User: A phenylalanine on a strand beside a helix marks this site on a sulfurtransferase TusA family protein from Acetobacteraceae. How does my nanobody meet it?

Target: MDDTAQSAGPSAASPSTGAPRPPAPELLLDVKGLSCPLPVLRANRMLRGMPEGSRLRVLATDRAAVQDFHAFCRETGHALVAFGEEAGVLSFTIRRRSDPPA

Starting nanobody: QWQLVESGGGLVQAGGSLRLSCTASGRISSLFLIGWYRQTAGNEREWVAYISSDDYANYADSVKGRFTISRDNAKNTVYLQMNSLKPEDTAVYYCAASSRRTVEVEEPEGYDSWGQGTPVTVSS

The two are predicted to dock like this:
Amino acid sequence: MDDTAQSAGPSAASPSTGAPRPPAPELLLDVKGLSCPLPVLRANRMLRGMPEGSRLRVLATDRAAVQDFHAFCRETGHALVAFGEEAGVLSFTIRRRSDPPA
Amino acid sequence: QWQLVESGGGLVQAGGSLRLSCTASGRISSLFLIGWYRQTAGNEREWVAYISSDDYANYADSVKGRFTISRDNAKNTVYLQMNSLKPEDTAVYYCAASSRRTVEVEEPEGYDSWGQGTPVTVSS
Repeated sequence: MDDTAQSAGPSAASPSTGAPRPPAPELLLDVKGLSCPLPVLRANRMLRGMPEGSRLRVLATDRAAVQDFHAFCRETGHALVAFGEEAGVLSFTIRRRSDPPA
Repeated sequence: QWQLVESGGGLVQAGGSLRLSCTASGRISSLFLIGWYRQTAGNEREWVAYISSDDYANYADSVKGRFTISRDNAKNTVYLQMNSLKPEDTAVYYCAASSRRTVEVEEPEGYDSWGQGTPVTVSS
């Protein structure tokens, strides 16, 4: 899987493979135009259904998302592995944590 | 480009603390991210922590709860307070920064400025 393969499947894509460095699968969540708390609530719902170690890329426009996603990752244990802002669009890539409990 | 200079490394016993400093040649408030990586012999650099221009901090799982990143814009300095140190924390610690507004946090290529490193040894 390469870094941009989020559209490989019908609506979502998931991972491939072997070596520690291969691209992890990445899904896209577009929440541009939505306000707090909806971006984090939608991201949480998607992450719960994703395999451990897979990535969710979130696009948002509400400035509260900067604080909200940093706090969300801190509280849930998901890793915030990319962060960006360009032309008013915020981008967060979150890696699904490994689940120790049931 | 930015010049980054680390200091504060040294030898400390397990359970001890050190504070690393990274002083920049320009205003750190204009950087998108500034933070720390570490490297052990024979391994790739490992991301440790960053602090954003808006003061939001992010940490690798291996250091959460033990390390704290902070900055002092007036001194153009970022600090890494390392508590409850373990032998596994032994590494050369590098300050790194990005002026780019999109950063892959765990990838060294996402950072466009690097210090020369300060060694930290945690003895058991």

Reply: All structures and outcomes here are computed, so real binding may differ. With each chain numbered sequentially, CDR3 residues Arg101, Val103 and Val105 pair backbone to backbone with target Glu85, Phe83 and Val81. CDR1 also rests against that phenylalanine, while CDR2 meets the helix around target His70.

User: Does swapping Ser52 to Thr and Asn58 to Leu make the nanobody outperform the start?

Reply: No, it is predicted to underperform badly, so the start remains the incumbent, our best so far. No reliable pose emerges. Leucine's side chain cannot replace binder Asn58's hydrogen bond to the target Leu80 backbone, though either CDR2 swap could be responsible.

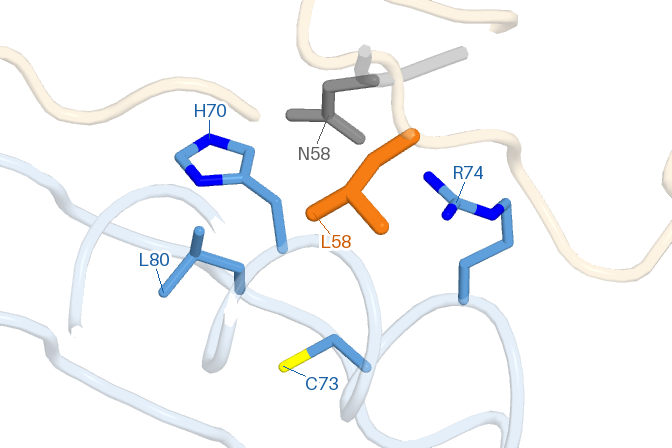
Asn58 to Leu near target His70 and Leu80, with the old side chain gray, the new one orange and target residues blue. These views use one predicted model apiece and draw its polar contacts as dashes; the text goes by what most predictions agree on, which may be fewer bonds.

User: Would Leu33 to Tyr with Tyr50 to Trp bind less well than the incumbent?

Reply: Yes, far less well in the prediction, which cannot place the binder with confidence. Binder Leu33 lies against target Phe83, and binder Tyr50 touches and hydrogen-bonds to target His70. Larger rings may crowd these contacts.

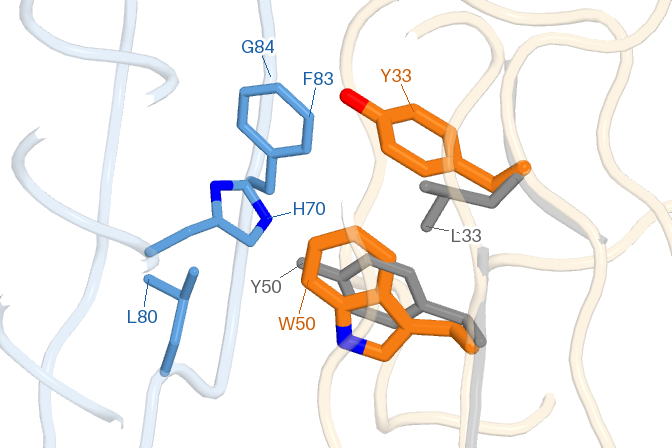
Tyr50 to Trp and Leu33 to Tyr, laid onto the earlier pose near target His70 and Phe83.

User: Might Thr102 to Tyr be expected to bind more poorly?

Reply: No, better binding is expected, and this becomes the incumbent. In CDR3, threonine touches only target Gly84, whereas tyrosine also reaches Ala82, Phe83 and Ser91. That wider coverage may outweigh the loss of binder Asp54's salt bridge to target Arg63.

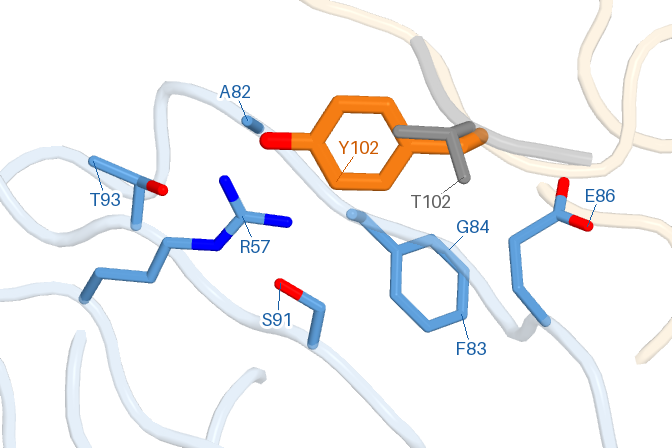
Thr102 to Tyr beside target Ala82, Phe83, Gly84 and Ser91.

User: I'm thinking about Val105 to Tyr. Worth it?

Reply: Probably not; binding is predicted to fall sharply, with no dependable pose. Binder Val105 sits against target Val81 and pairs with its backbone, an arrangement a bulky ring may disrupt.

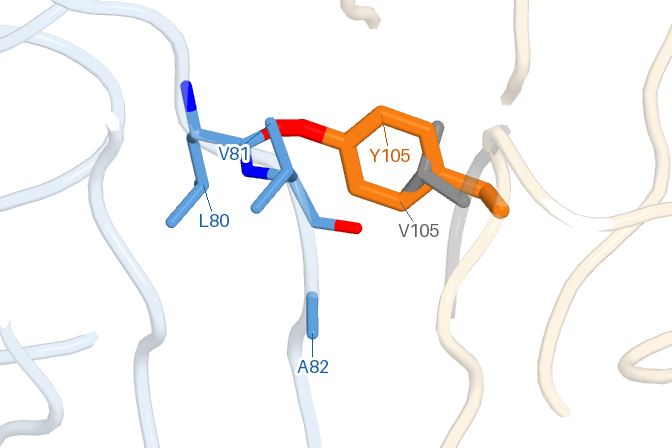
Val105 to Tyr beside target Leu80, Val81 and Ala82.

User: Would you expect Tyr50 to Leu with Asn58 to Pro to loosen the hold?

Reply: Yes, the predicted hold loosens greatly, and the pose is uncertain. This step removes the side chains that hydrogen-bond to target His70 and Leu80, and proline may also distort the binder's strand.

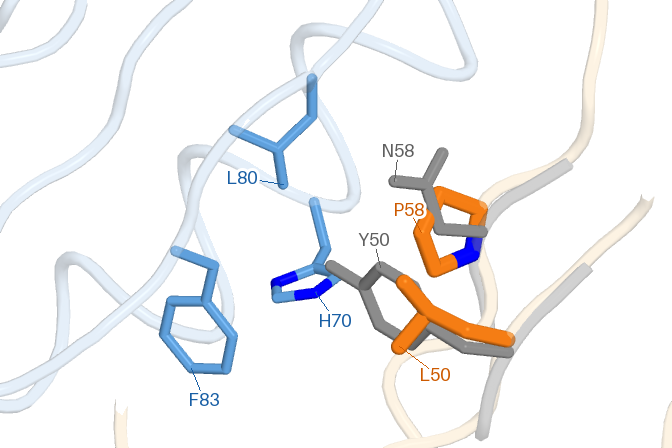
Tyr50 to Leu and Asn58 to Pro, laid onto the earlier pose near target His70, Leu80 and Phe83.

User: Does Ala57 to Thr with Gly110 to Ser outperform the incumbent?

Reply: Yes, it is predicted to, and both swaps carry forward. Binder position 57 only grazes target His70 before and after, and 110 has no lasting target contact. Binder Tyr102 and Glu106 even lose touch with target Phe83 and Val81, respectively. The contacts do not explain the gain.

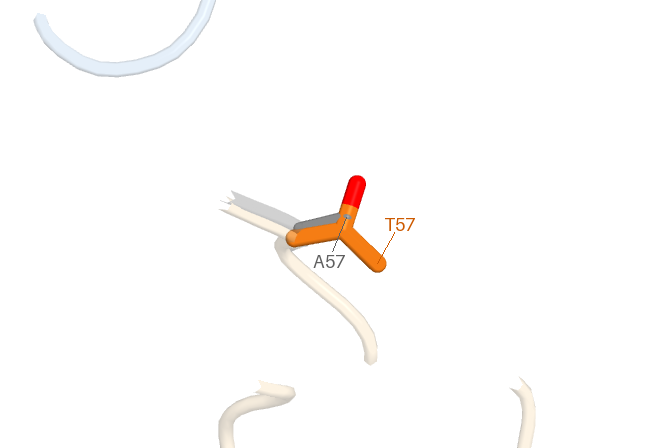
Ala57 to Thr, with no target residue near enough to draw.

User: Would Glu104 to Asp bind less well?

Reply: Yes, it is modelled to bind less well. The shorter CDR3 acid keeps the salt bridge to target Arg55 and adds contact with Ala82, while binder Glu106 gains target Arg55 and Val81. However, binder Leu33 leaves target Phe83, which may cost more than those additions return.

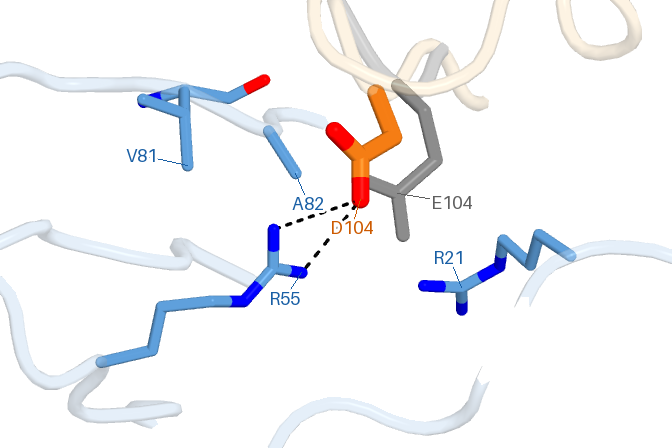
Glu104 to Asp near target Arg55, Val81 and Ala82.

User: Might Tyr102 to Phe bind more poorly?

Reply: No, predicted binding is similar, so tyrosine stays. Phenylalanine keeps target Ala82 and Gly84 and adds Phe83, Glu86 and Ser91, but binder Glu104 loses its salt bridge to target Arg55. These changes may cancel, and the hydroxyl seems dispensable.

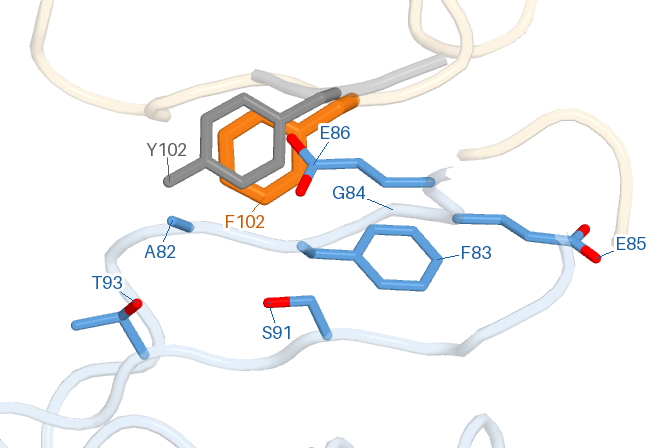
Tyr102 to Phe beside target Ala82, Phe83, Gly84, Glu86 and Ser91.

User: Is Ser52 to Trp worth a try?

Reply: Probably not; a large drop in binding is predicted. Serine only brushes target Phe83, whereas tryptophan presses against it. Binder Tyr102 gains contacts, but binder Leu33, Asn58 and Arg101 respectively lose their packing with target Phe83, hydrogen bond to Leu80 and salt bridge to Glu85. The big ring seems to unsettle the surrounding interface.

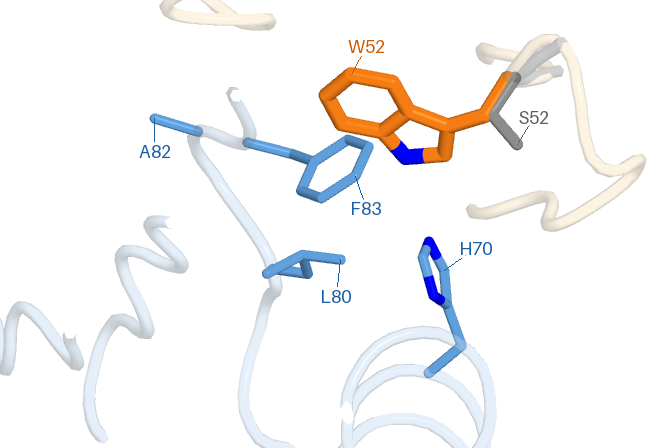
Ser52 to Trp near target His70 and Phe83, with the old binder laid onto the new pose.

User: Would Tyr50 to His with Val103 to Leu loosen the hold?

Reply: Yes, severely, according to the prediction, which finds no trustworthy pose. Histidine may fall short of target His70, and leucine may disturb the backbone pairing with target Phe83. This step cannot separate the two.

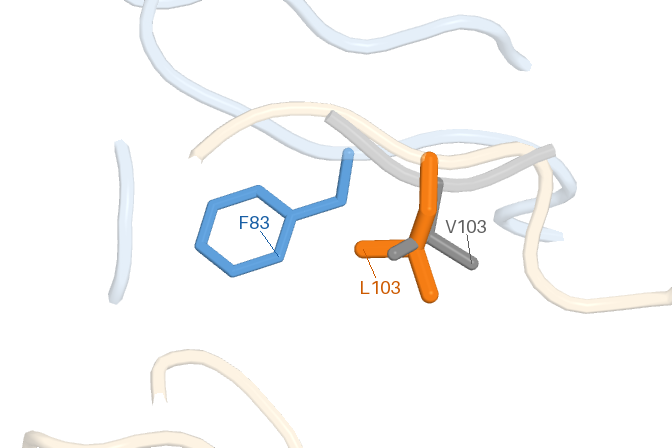
Val103 to Leu beside target Phe83.

User: Does Asn58 to Arg outperform the incumbent?

Reply: No, its computed binding is far worse. Arginine touches target Ala79 and Leu80, but gives up the hydrogen bond to the Leu80 backbone and brings positive charge near target Arg95. Binder Arg101's salt bridge also goes. A short, neutral amide appears to suit this spot better.

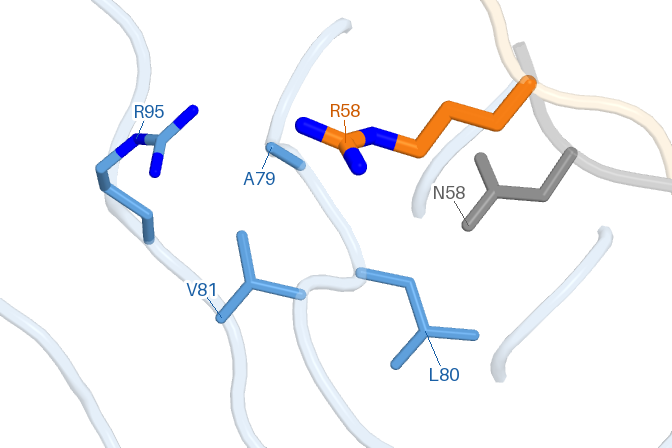
Asn58 to Arg near target Ala79, Leu80 and Arg95.

User: Would Asn58 to Asp with Arg101 to Phe bind less well?

Reply: Yes, much weaker binding is predicted, without a convincing pose. Aspartate lacks the amide donor that probably bonds to target Leu80, and phenylalanine cannot form a salt bridge with target Glu85. Either loss could matter.

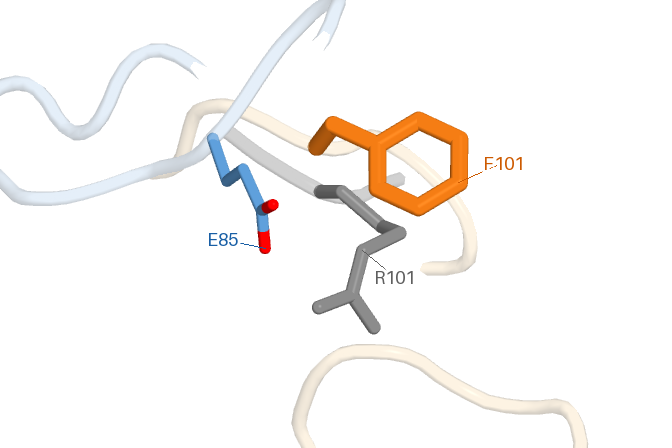
Arg101 to Phe beside target Glu85.

User: Might Tyr50 to Asp with Asn58 to Phe bind more poorly?

Reply: Yes, far poorer binding is expected. Binder Phe58 lies against target Leu80 and Phe83 without the old hydrogen bond, and binder positions 50 and 56 both let go of target His70. The pose shifts, putting binder Asp54 near target Glu85, where the two acids may repel.

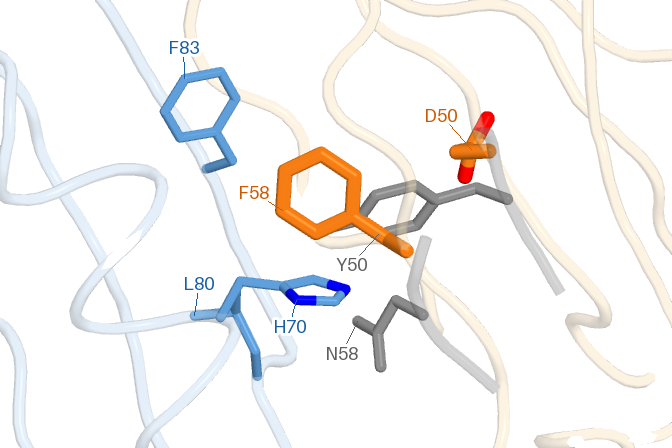
Asn58 to Phe and Tyr50 to Asp near target His70, Leu80 and Phe83.

User: I'm considering Tyr56 to Thr with Tyr102 to Gln. Worth it?

Reply: Probably, yes. A gain in binding is predicted, making this the incumbent. Binder Thr56 keeps tyrosine's contacts with target Val66, Gln67 and His70 and adds a hydrogen bond to His70. Binder Asp54 regains its salt bridge to target Arg63, touches Val66 and bonds through its own backbone to Gln67. Binder Gln102 keeps target Gly84 but loses Ala82. A closer fit to the helix may explain the gain, though neither swap is tested alone.

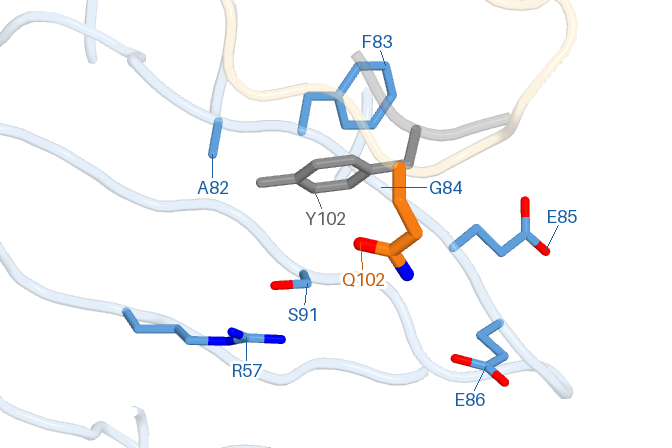
Tyr102 to Gln near target Ala82, Phe83 and Gly84.

User: Would you expect Ser52 to Leu with Glu104 to Trp to loosen the hold?

Reply: Yes, the modelled hold is much looser. Leucine settles against target Phe83, and tryptophan trades the salt bridge with target Arg55 for contact with Val81, Ala82 and Thr93. Binder Asp54 also loses its helix contacts. The added hydrophobic surface apparently cannot repay these losses.

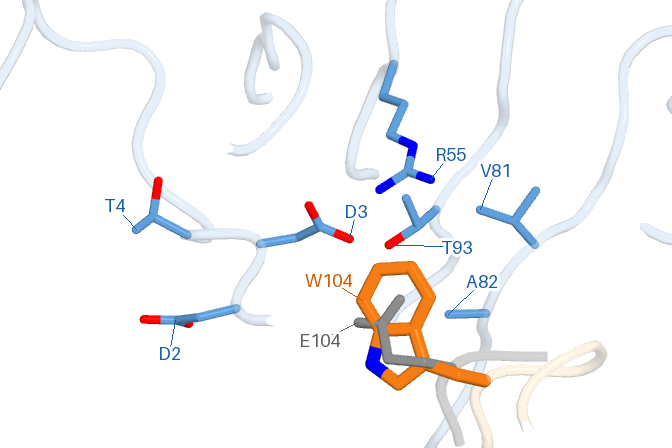
Glu104 to Trp near target Arg55, Val81, Ala82 and Thr93.

User: Does Thr56 to Tyr with Pro108 to Ser outperform the incumbent?

Reply: No, it is predicted to underperform. Restoring tyrosine removes position 56's hydrogen bond to target His70, and binder Asp54 loses target Val66 and Gln67. Binder position 108 makes no consistent target contact either way. That points toward threonine being useful at 56, although losing proline could also alter CDR3.

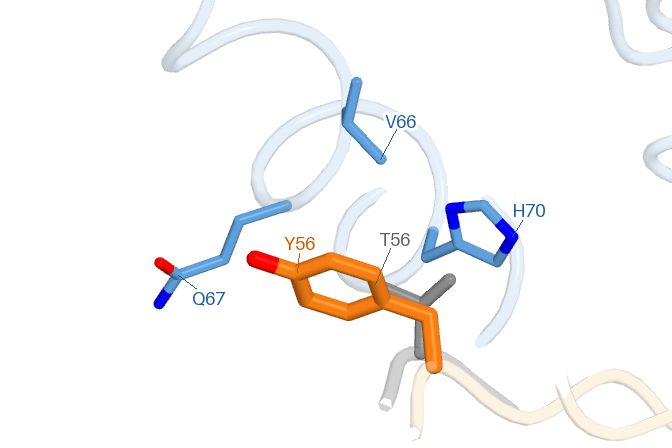
Thr56 to Tyr beside target Val66, Gln67 and His70.

User: Which design ranks highest?

Reply: The one carrying Tyr56 to Thr, Ala57 to Thr, Thr102 to Gln and Gly110 to Ser, which is predicted to bind far better than the start.

Its sequence: QWQLVESGGGLVQAGGSLRLSCTASGRISSLFLIGWYRQTAGNEREWVAYISSDDTTNYADSVKGRFTISRDNAKNTVYLQMNSLKPEDTAVYYCAASSRRQVEVEEPESYDSWGQGTPVTVSS

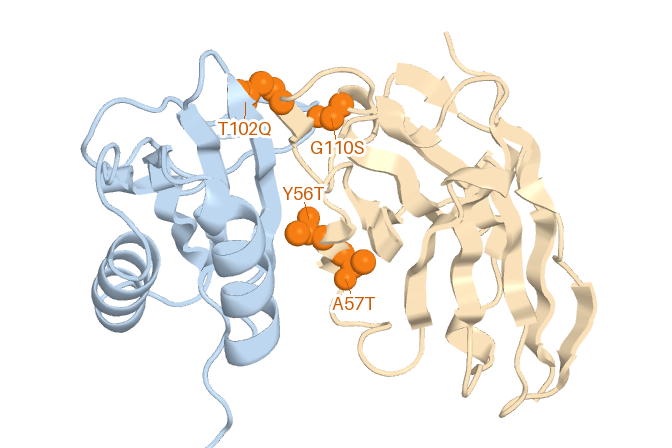
The whole final complex, with the target pale blue, the binder pale orange and side chains that differ from the start as orange spheres.

User: What does this target want from a binder?

Reply: Along the target strand, the predictions favor backbone pairing through binder Arg101, Val103 and Val105, with Phe32 and Leu33 covering target Phe83. They favor complementary charges too: binder Arg101, Glu104 and Glu106 facing target Glu85, Arg55 and Arg95. Binder position 102 accepts an aromatic ring or, alongside Thr56, glutamine.

In CDR2, they favor well-placed polar groups: Tyr50 and Thr56 bonding to target His70, Asp54 pairing with target Arg63, and Asn58 bonding to the target Leu80 backbone. They argue against bulk at binder positions 52 and 105, a shorter acid at 104, and replacing Asn58. Tyr50 also looks worth keeping, though it is only ever changed alongside another residue.